Engineer: What is the target, and where does the binder sit?

Analyst: It is a pyridoxamine 5'-phosphate oxidase N-terminal domain-containing protein from the Terrabacteria group. The site is largely acidic, spanning two helical stretches, a strand and a loop. All structures and binding effects here come from computer prediction, with no laboratory measurement behind them.

Engineer: The target sequence is: MNESELLELLGDARVATLATIRADGRVDLVPITFAFDDRVLVTAIDHKKKSTIELKRLDNIRQFPEVTLLVDHYDDQDWKQLWWVRVRGRAKVYESGKDYERALDILSDRYSQYREIRPKGPAIVIERTEVTGWKA

The starting binder, a 118-residue nanobody numbered sequentially along its chain, is: QVQLQESGGGLVQAGGSLRLSCAASGYVRILFVMGWYRQAPGKEREFVAAIKVDGRTEYADSVKGRFTISRDNAKNTVYLQMNSLKPEDTAVYYCAARGFNGGEFRYWGQGTQVTVSS

Co-folded model of the target and the binder:
């Protein structure tokens, strides 16, 4: 599959699993809601509820910015509909500025909730370096 | 805010040709899908053609072989070359687009009239 086909599959998804690397070298996996455009994938953190898990995610990215994201699709009734997409990239954390506002615009394009209440917490912006996947 | 502006509509005799254009403004990134719908008086809006950022196309059966959609990704502009026009192609043609995140077309132009006379 070419990149455009993989991005089309990704565009149908709402939740992904994000892998970040801890300071001790272990992997953290967390579900995220996300959106993307032709260059970047973005996710936001709720500024009112910066849980320990959300703060750890930011710490992991700041010390080691290489991240991996997985989306998969399972269909119990038809295994010919199975697929997955993996995105590798380099993440940066933004809290203000042009790149922050652009990330929020990308999220608002996808989610009515963000159009109604624009996020005020940090945004994670991932420049994609690899998109790969498989479809049955 | 993304705005779509159509141009190129008009009056043409049956068998003639027109080329529609639609430019997106206010959007700093590429639109994943751009396309065209049309609505004749008293009828529901119907799909005409769409093109993805990688050049993959889809056409309504009624226009296959006569219409060609193309795009210029650098300009976020889509074109519809309409050949062998028939009176039943008379309609307001609407540009439509969406980003990468799936779902229905979110952005719509105001439309341009195409009239095909006998």

What holds them together?

Analyst: In the model, the binder's CDR1 loop meets target Glu8, Asp37 and Asp38. CDR2 meets Ser4 and Glu8, while CDR3 reaches from Leu7 and Phe36 across to Asp109. This design is our baseline, and each step mutates the best binder so far.

Engineer: In CDR3, Gly102 shares a backbone hydrogen bond with target Gly11, Arg106 forms a salt bridge with target Asp109, and Tyr107 hydrogen-bonds to that same aspartate. How do glycine 102 to asparagine, arginine 106 to isoleucine and tyrosine 107 to asparagine together alter recognition?

Analyst: Predicted recognition worsens, and the binder has no reliable placement. Weakening the hold on Asp109 or crowding Gly11 could be responsible.

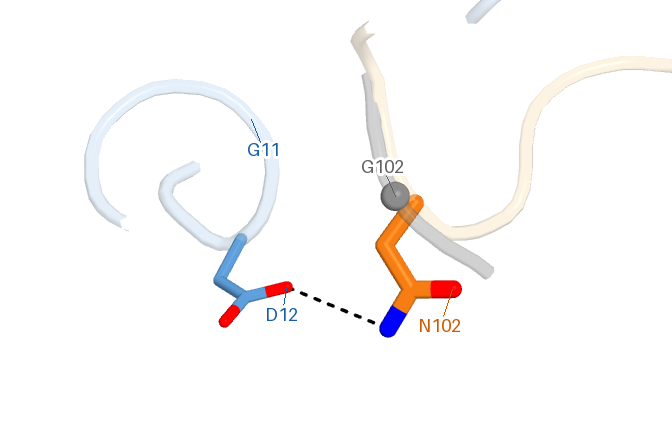
Glycine 102 to asparagine near Gly11 and Asp12, with the old side chain gray, the new one orange and target residues blue. Only one of the repeated predictions is pictured each time, with dashes for its possible hydrogen bonds; the discussion ignores those that don't recur across predictions.

Engineer: Evaluate arginine 106 to tyrosine alone. Besides pairing with target Asp109, the arginine lies against the like-charged target Arg115.

Analyst: Predicted affinity decreases sharply, leaving the pose uncertain. Tyrosine cannot form the salt bridge, on which this baseline may depend.

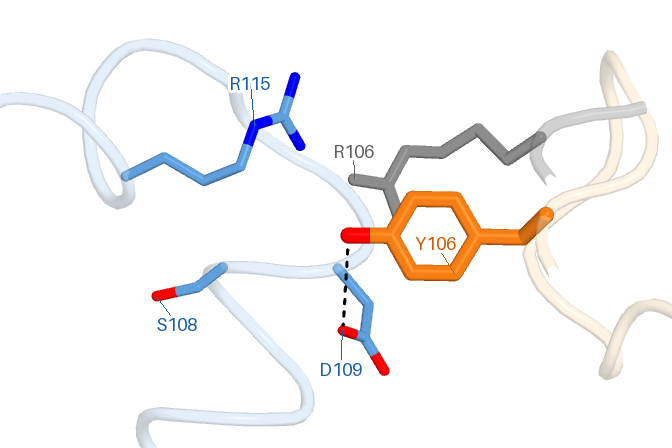
Arginine 106 to tyrosine near target Ser108, Asp109 and Arg115.

Engineer: Would ordering aspartate 54 to threonine, asparagine 101 to methionine and tyrosine 107 to histidine give me a better binder? Asp54 in CDR2 hydrogen-bonds to target Ser4, Asn101 in CDR3 to the target's Phe36 backbone and Arg110, and Tyr107 to target Asp109.

Analyst: No, a much worse one is predicted, with no settled pose. Methionine cannot reproduce asparagine's side-chain hydrogen bond, though any of these mutations could contribute.

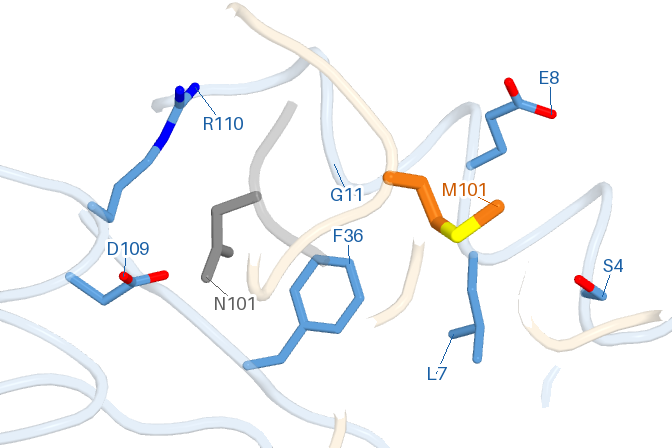
Asparagine 101 to methionine, laid onto the earlier pose, near target Gly11, Phe36 and Arg110.

Engineer: Tyr27 in CDR1 grazes target Asp109, Arg106 pairs with it, and Phe100 in CDR3 rests against target Leu7, Phe36, Asp37 and Asp38. What happens to recognition with tyrosine 27 to isoleucine, phenylalanine 100 to isoleucine and arginine 106 to serine?

Analyst: It worsens greatly in the prediction, and no dependable arrangement emerges. Ring packing and a salt bridge are removed together, so I cannot separate their costs.

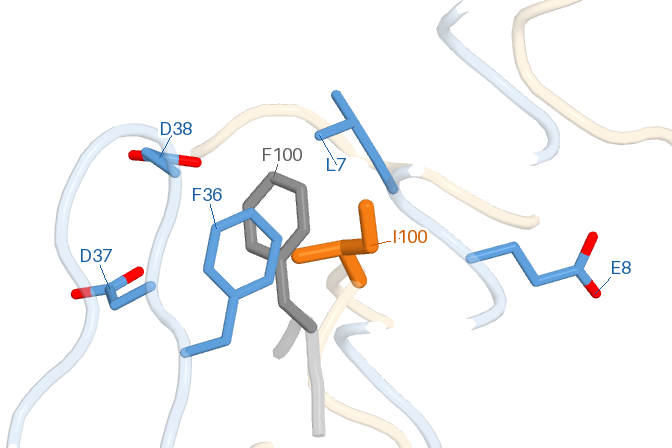
Phenylalanine 100 to isoleucine near target Leu7, Phe36, Asp37 and Asp38.

Engineer: Arg56 in CDR2 hydrogen-bonds to target Ser4 and forms a salt bridge with target Glu8. What does arginine 56 to threonine do to affinity?

Analyst: Computed affinity falls steeply, and the binder's position becomes unclear. Threonine is short and neutral, and in this baseline perhaps nothing makes up for the missing charge pair.

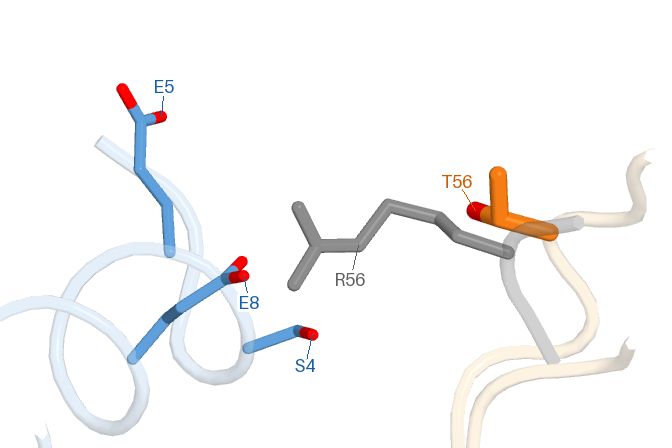
Arginine 56 to threonine near target Ser4, Glu5 and Glu8.

Engineer: Is phenylalanine 100 to arginine worth ordering? The ring sits between target Leu7 and Phe36, next to Asp37 and Asp38.

Analyst: No, the expected binder is far worse, without a trustworthy pose. Despite the nearby acids, this spot probably favors a flat hydrophobic ring over a flexible, charged chain.

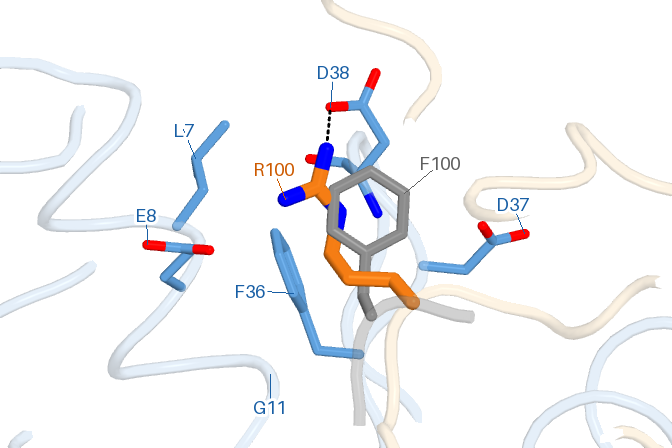
Phenylalanine 100 to arginine near target Leu7, Phe36, Asp37 and Asp38.

Engineer: In CDR1, Val28 brushes target Arg102 and Phe32 leans on target Glu8, the salt-bridge partner of Arg56. How does recognition respond to valine 28 to threonine, phenylalanine 32 to histidine and arginine 56 to threonine?

Analyst: Predicted recognition improves, making this the baseline. His32 still lies against Glu8, and neither threonine keeps a steady contact. Binder Tyr27 gains a hydrogen bond to target Asp37 and packing with Arg102, while binder Ile30 moves from Asp38 to Asp37. Since Thr56 alone is harmful, the CDR1 mutations presumably compensate, perhaps by reseating their loop.

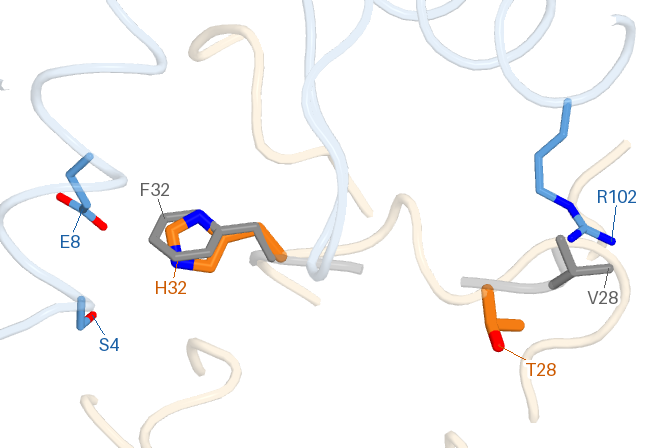
Phenylalanine 32 to histidine and valine 28 to threonine near target Ser4, Glu8 and Arg102.

Engineer: Tyr27 now touches target Asp37, Arg102 and Ile106. Phe100 covers target Phe36 through Asp38, and Asn101 bonds to the Phe36 backbone. Evaluate tyrosine 27 to histidine, phenylalanine 100 to methionine and asparagine 101 to arginine.

Analyst: Modelled affinity drops heavily, and the docking is unresolved. Methionine gives up the ring, and arginine brings positive charge near target Arg110, but neither explanation is tested alone.

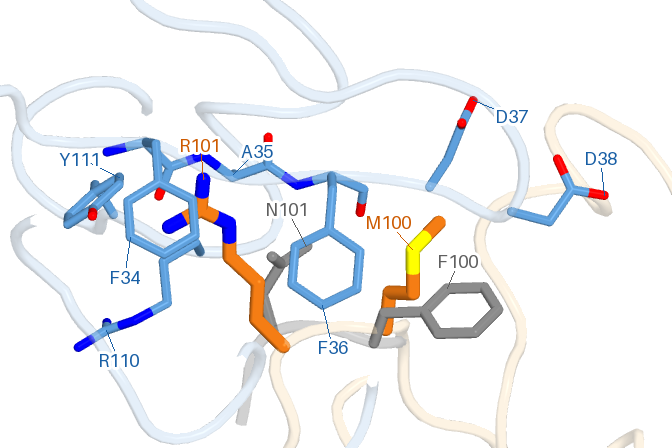
Asparagine 101 to arginine and phenylalanine 100 to methionine, laid onto the earlier pose, near target Phe36, Asp37 and Arg110.

Engineer: Would arginine 29 to tyrosine, phenylalanine 100 to tyrosine and arginine 106 to threonine make a better binder? Arg29 in CDR1 pairs with target Asp38, Phe100 lies against target Phe36 through Asp38, and Arg106 pairs with target Asp109.

Analyst: No, the prediction is much worse and offers no firm placement. Losing salt bridges at both acids may matter, as may the added hydroxyl at position 100.

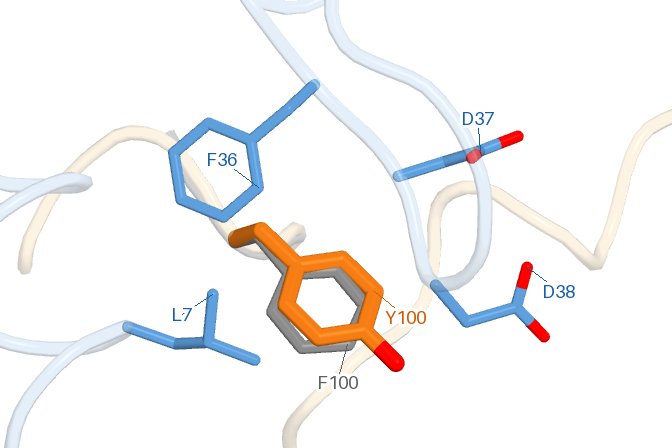
Phenylalanine 100 to tyrosine near target Leu7, Phe36, Asp37 and Asp38.

Engineer: Tyr27 bonds to target Asp37, Ile30 nestles against target Asp37, Ile106 and Asp109, and Gly99 in CDR3 skims Asp109. How do tyrosine 27 to proline, isoleucine 30 to glutamine and glycine 99 to asparagine affect recognition?

Analyst: Computed recognition deteriorates badly, with no convincing pose. Introducing proline and replacing glycine may distort the loops, while glutamine puts a polar group beside hydrophobic target Ile106.

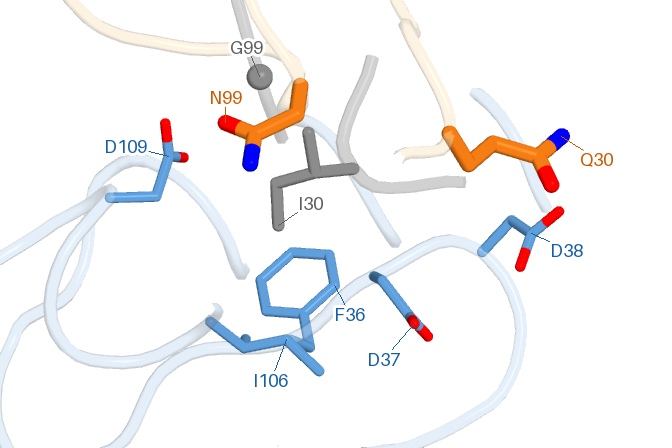
Isoleucine 30 to glutamine and glycine 99 to asparagine, laid onto the earlier pose, near target Asp37, Ile106 and Asp109.

Engineer: What about affinity with just isoleucine 30 to valine, at that same spot between target Asp37, Ile106 and Asp109?

Analyst: Predicted affinity decreases. Val30 keeps Ile106 and Asp109 but no longer reaches Asp37, and binder Arg106 loses its salt bridge to Asp109. The shorter side chain probably underfills the space.

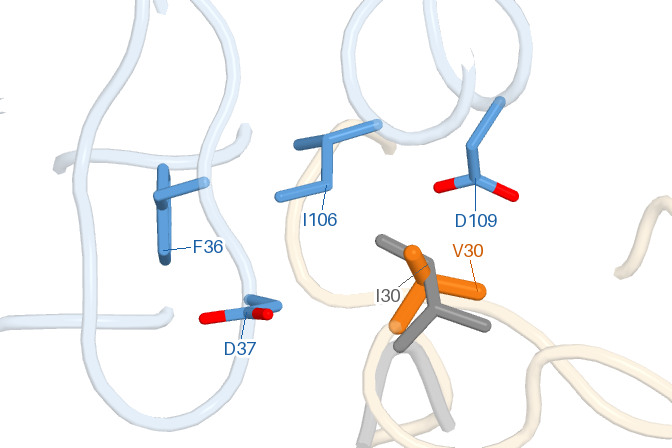
Isoleucine 30 to valine near target Asp37, Ile106 and Asp109.

Engineer: Should I order tyrosine 27 to phenylalanine, aspartate 54 to proline and asparagine 101 to glutamine? The existing residues hydrogen-bond to target Asp37, Ser4 and the Phe36 backbone, respectively.

Analyst: No, expect a far worse binder, whose position the model cannot pin down. Phenylalanine and proline cannot make those bonds, and glutamine may overshoot its partner. The blame could be shared.

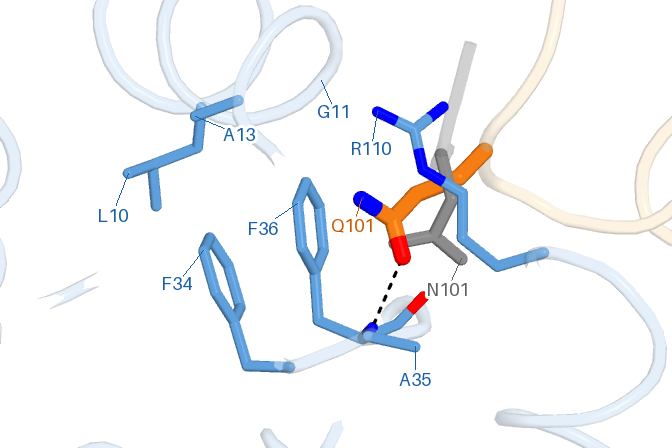
Asparagine 101 to glutamine near target Ala35, Phe36 and Arg110.

Engineer: How does isoleucine 30 to tyrosine change recognition? The isoleucine still contacts target Asp37, Ile106 and Asp109.

Analyst: Recognition is predicted to worsen, and the pose becomes doubtful. Taken with the valine result, this suggests that the space fits isoleucine closely in this baseline.

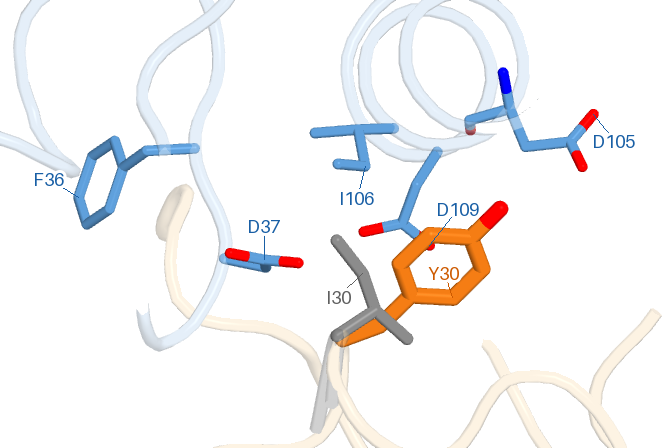
Isoleucine 30 to tyrosine near target Asp37, Asp105, Ile106 and Asp109.

Engineer: Evaluate aspartate 54 to glycine. The aspartate touches and hydrogen-bonds to target Ser4.

Analyst: Predicted affinity increases, and this becomes the baseline. The pose shifts, with the Gly54 backbone bonding to target Glu8. Binder His32 gains the Glu8 backbone and Gly11, and binder Lys52 pairs with Asp12, while Tyr27 lets go of Asp37, Arg102 and Ile106. Removing a negative side chain probably lets CDR2 approach this acidic helix.

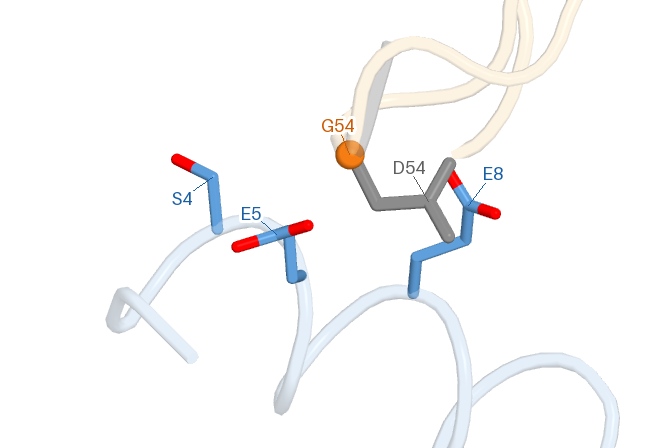
Aspartate 54 to glycine, with the old binder laid onto the new pose, near target Ser4, Glu5 and Glu8.

Engineer: Ile30 now only grazes target Leu7 and Asp38. Would ordering isoleucine 30 to leucine give me a better binder?

Analyst: No, a worse one by prediction. Leu30 settles against target Ile106 and Asp109, and the pose shifts. Tyr27 regains its former partners, but His32 and Lys52 lose their new ones. Here leucine seems to draw the binder back toward the less favorable arrangement.

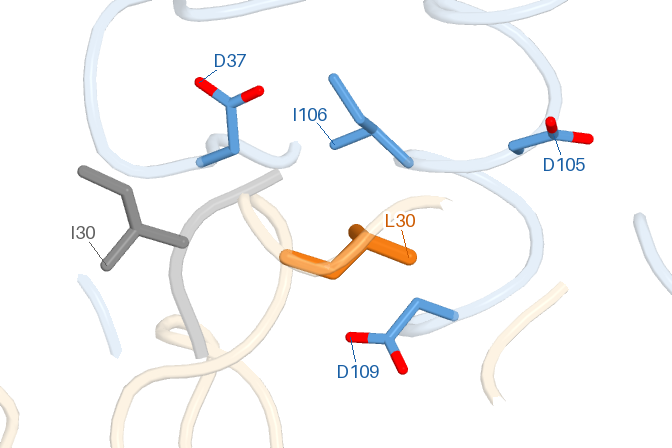
Isoleucine 30 to leucine, with the old binder laid onto the new pose, near target Asp37, Ile106 and Asp109.

Engineer: Ile30 still has those light contacts, His32 meets target Glu8, Gly11 and Asp12, and Arg106 pairs with target Asp109 beside Arg115. How do isoleucine 30 to leucine, histidine 32 to phenylalanine and arginine 106 to aspartate alter recognition?

Analyst: Modelled recognition improves, so all three are kept. The Leu30 backbone bonds to target Asp38, Phe32 lies against Glu8 and Gly11, and Asp106 has no lasting contact. Giving up the Asp109 salt bridge may stop leucine from drawing the binder back, but no mutation can take sole credit.

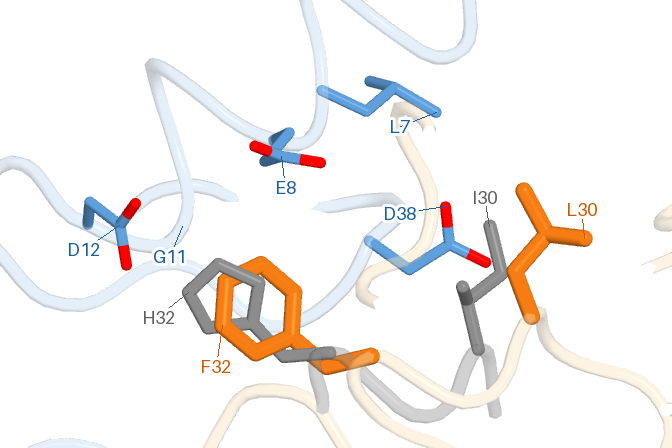
Histidine 32 to phenylalanine and isoleucine 30 to leucine near target Glu8, Gly11 and Asp38.

Engineer: Which design is best overall?

Analyst: That one, predicted to be far better than the start, with moderate confidence in its interface. It carries Thr28, Leu30, Gly54, Thr56 and Asp106, with Phe32 restored.

Its sequence is: QVQLQESGGGLVQAGGSLRLSCAASGYTRLLFVMGWYRQAPGKEREFVAAIKVGGTTEYADSVKGRFTISRDNAKNTVYLQMNSLKPEDTAVYYCAARGFNGGEFDYWGQGTQVTVSS

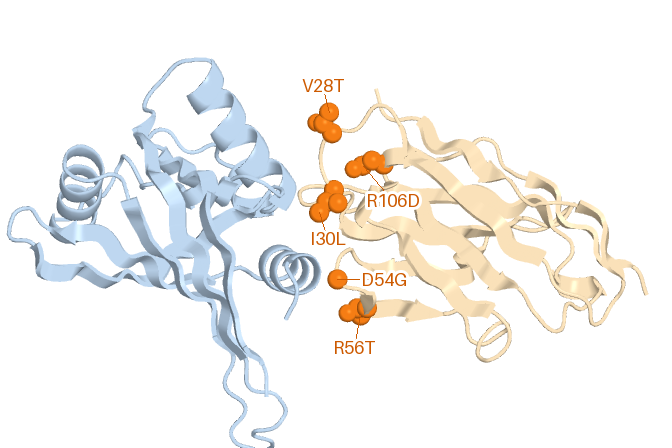
The whole final complex, with the target pale blue, the binder pale orange and side chains differing from the start as orange spheres.

Engineer: So what does this target want from a binder?

Analyst: The predictions favor a close fit around target Glu8. Glycine at binder position 54 lets the backbone of residues 54 to 56 hydrogen-bond to it, helped by the Thr56 hydroxyl and packing from Phe32, Lys52 and Val53. Positive side chains suit the flanking acids, with Lys52 at target Asp12 and Arg29 at Asp37. Phe100 supplies a hydrophobic ring against target Leu7 and Phe36, with Asn101 alongside. Every variant replacing either fares far worse, though only arginine at 100 is tested alone.

The predictions argue against aspartate at 54, a positive charge at 100, and valine or tyrosine at 30. They also warn against judging a mutation without its context: Thr56, Leu30 and the loss of Arg106 each hurt alone, yet all appear in the best design.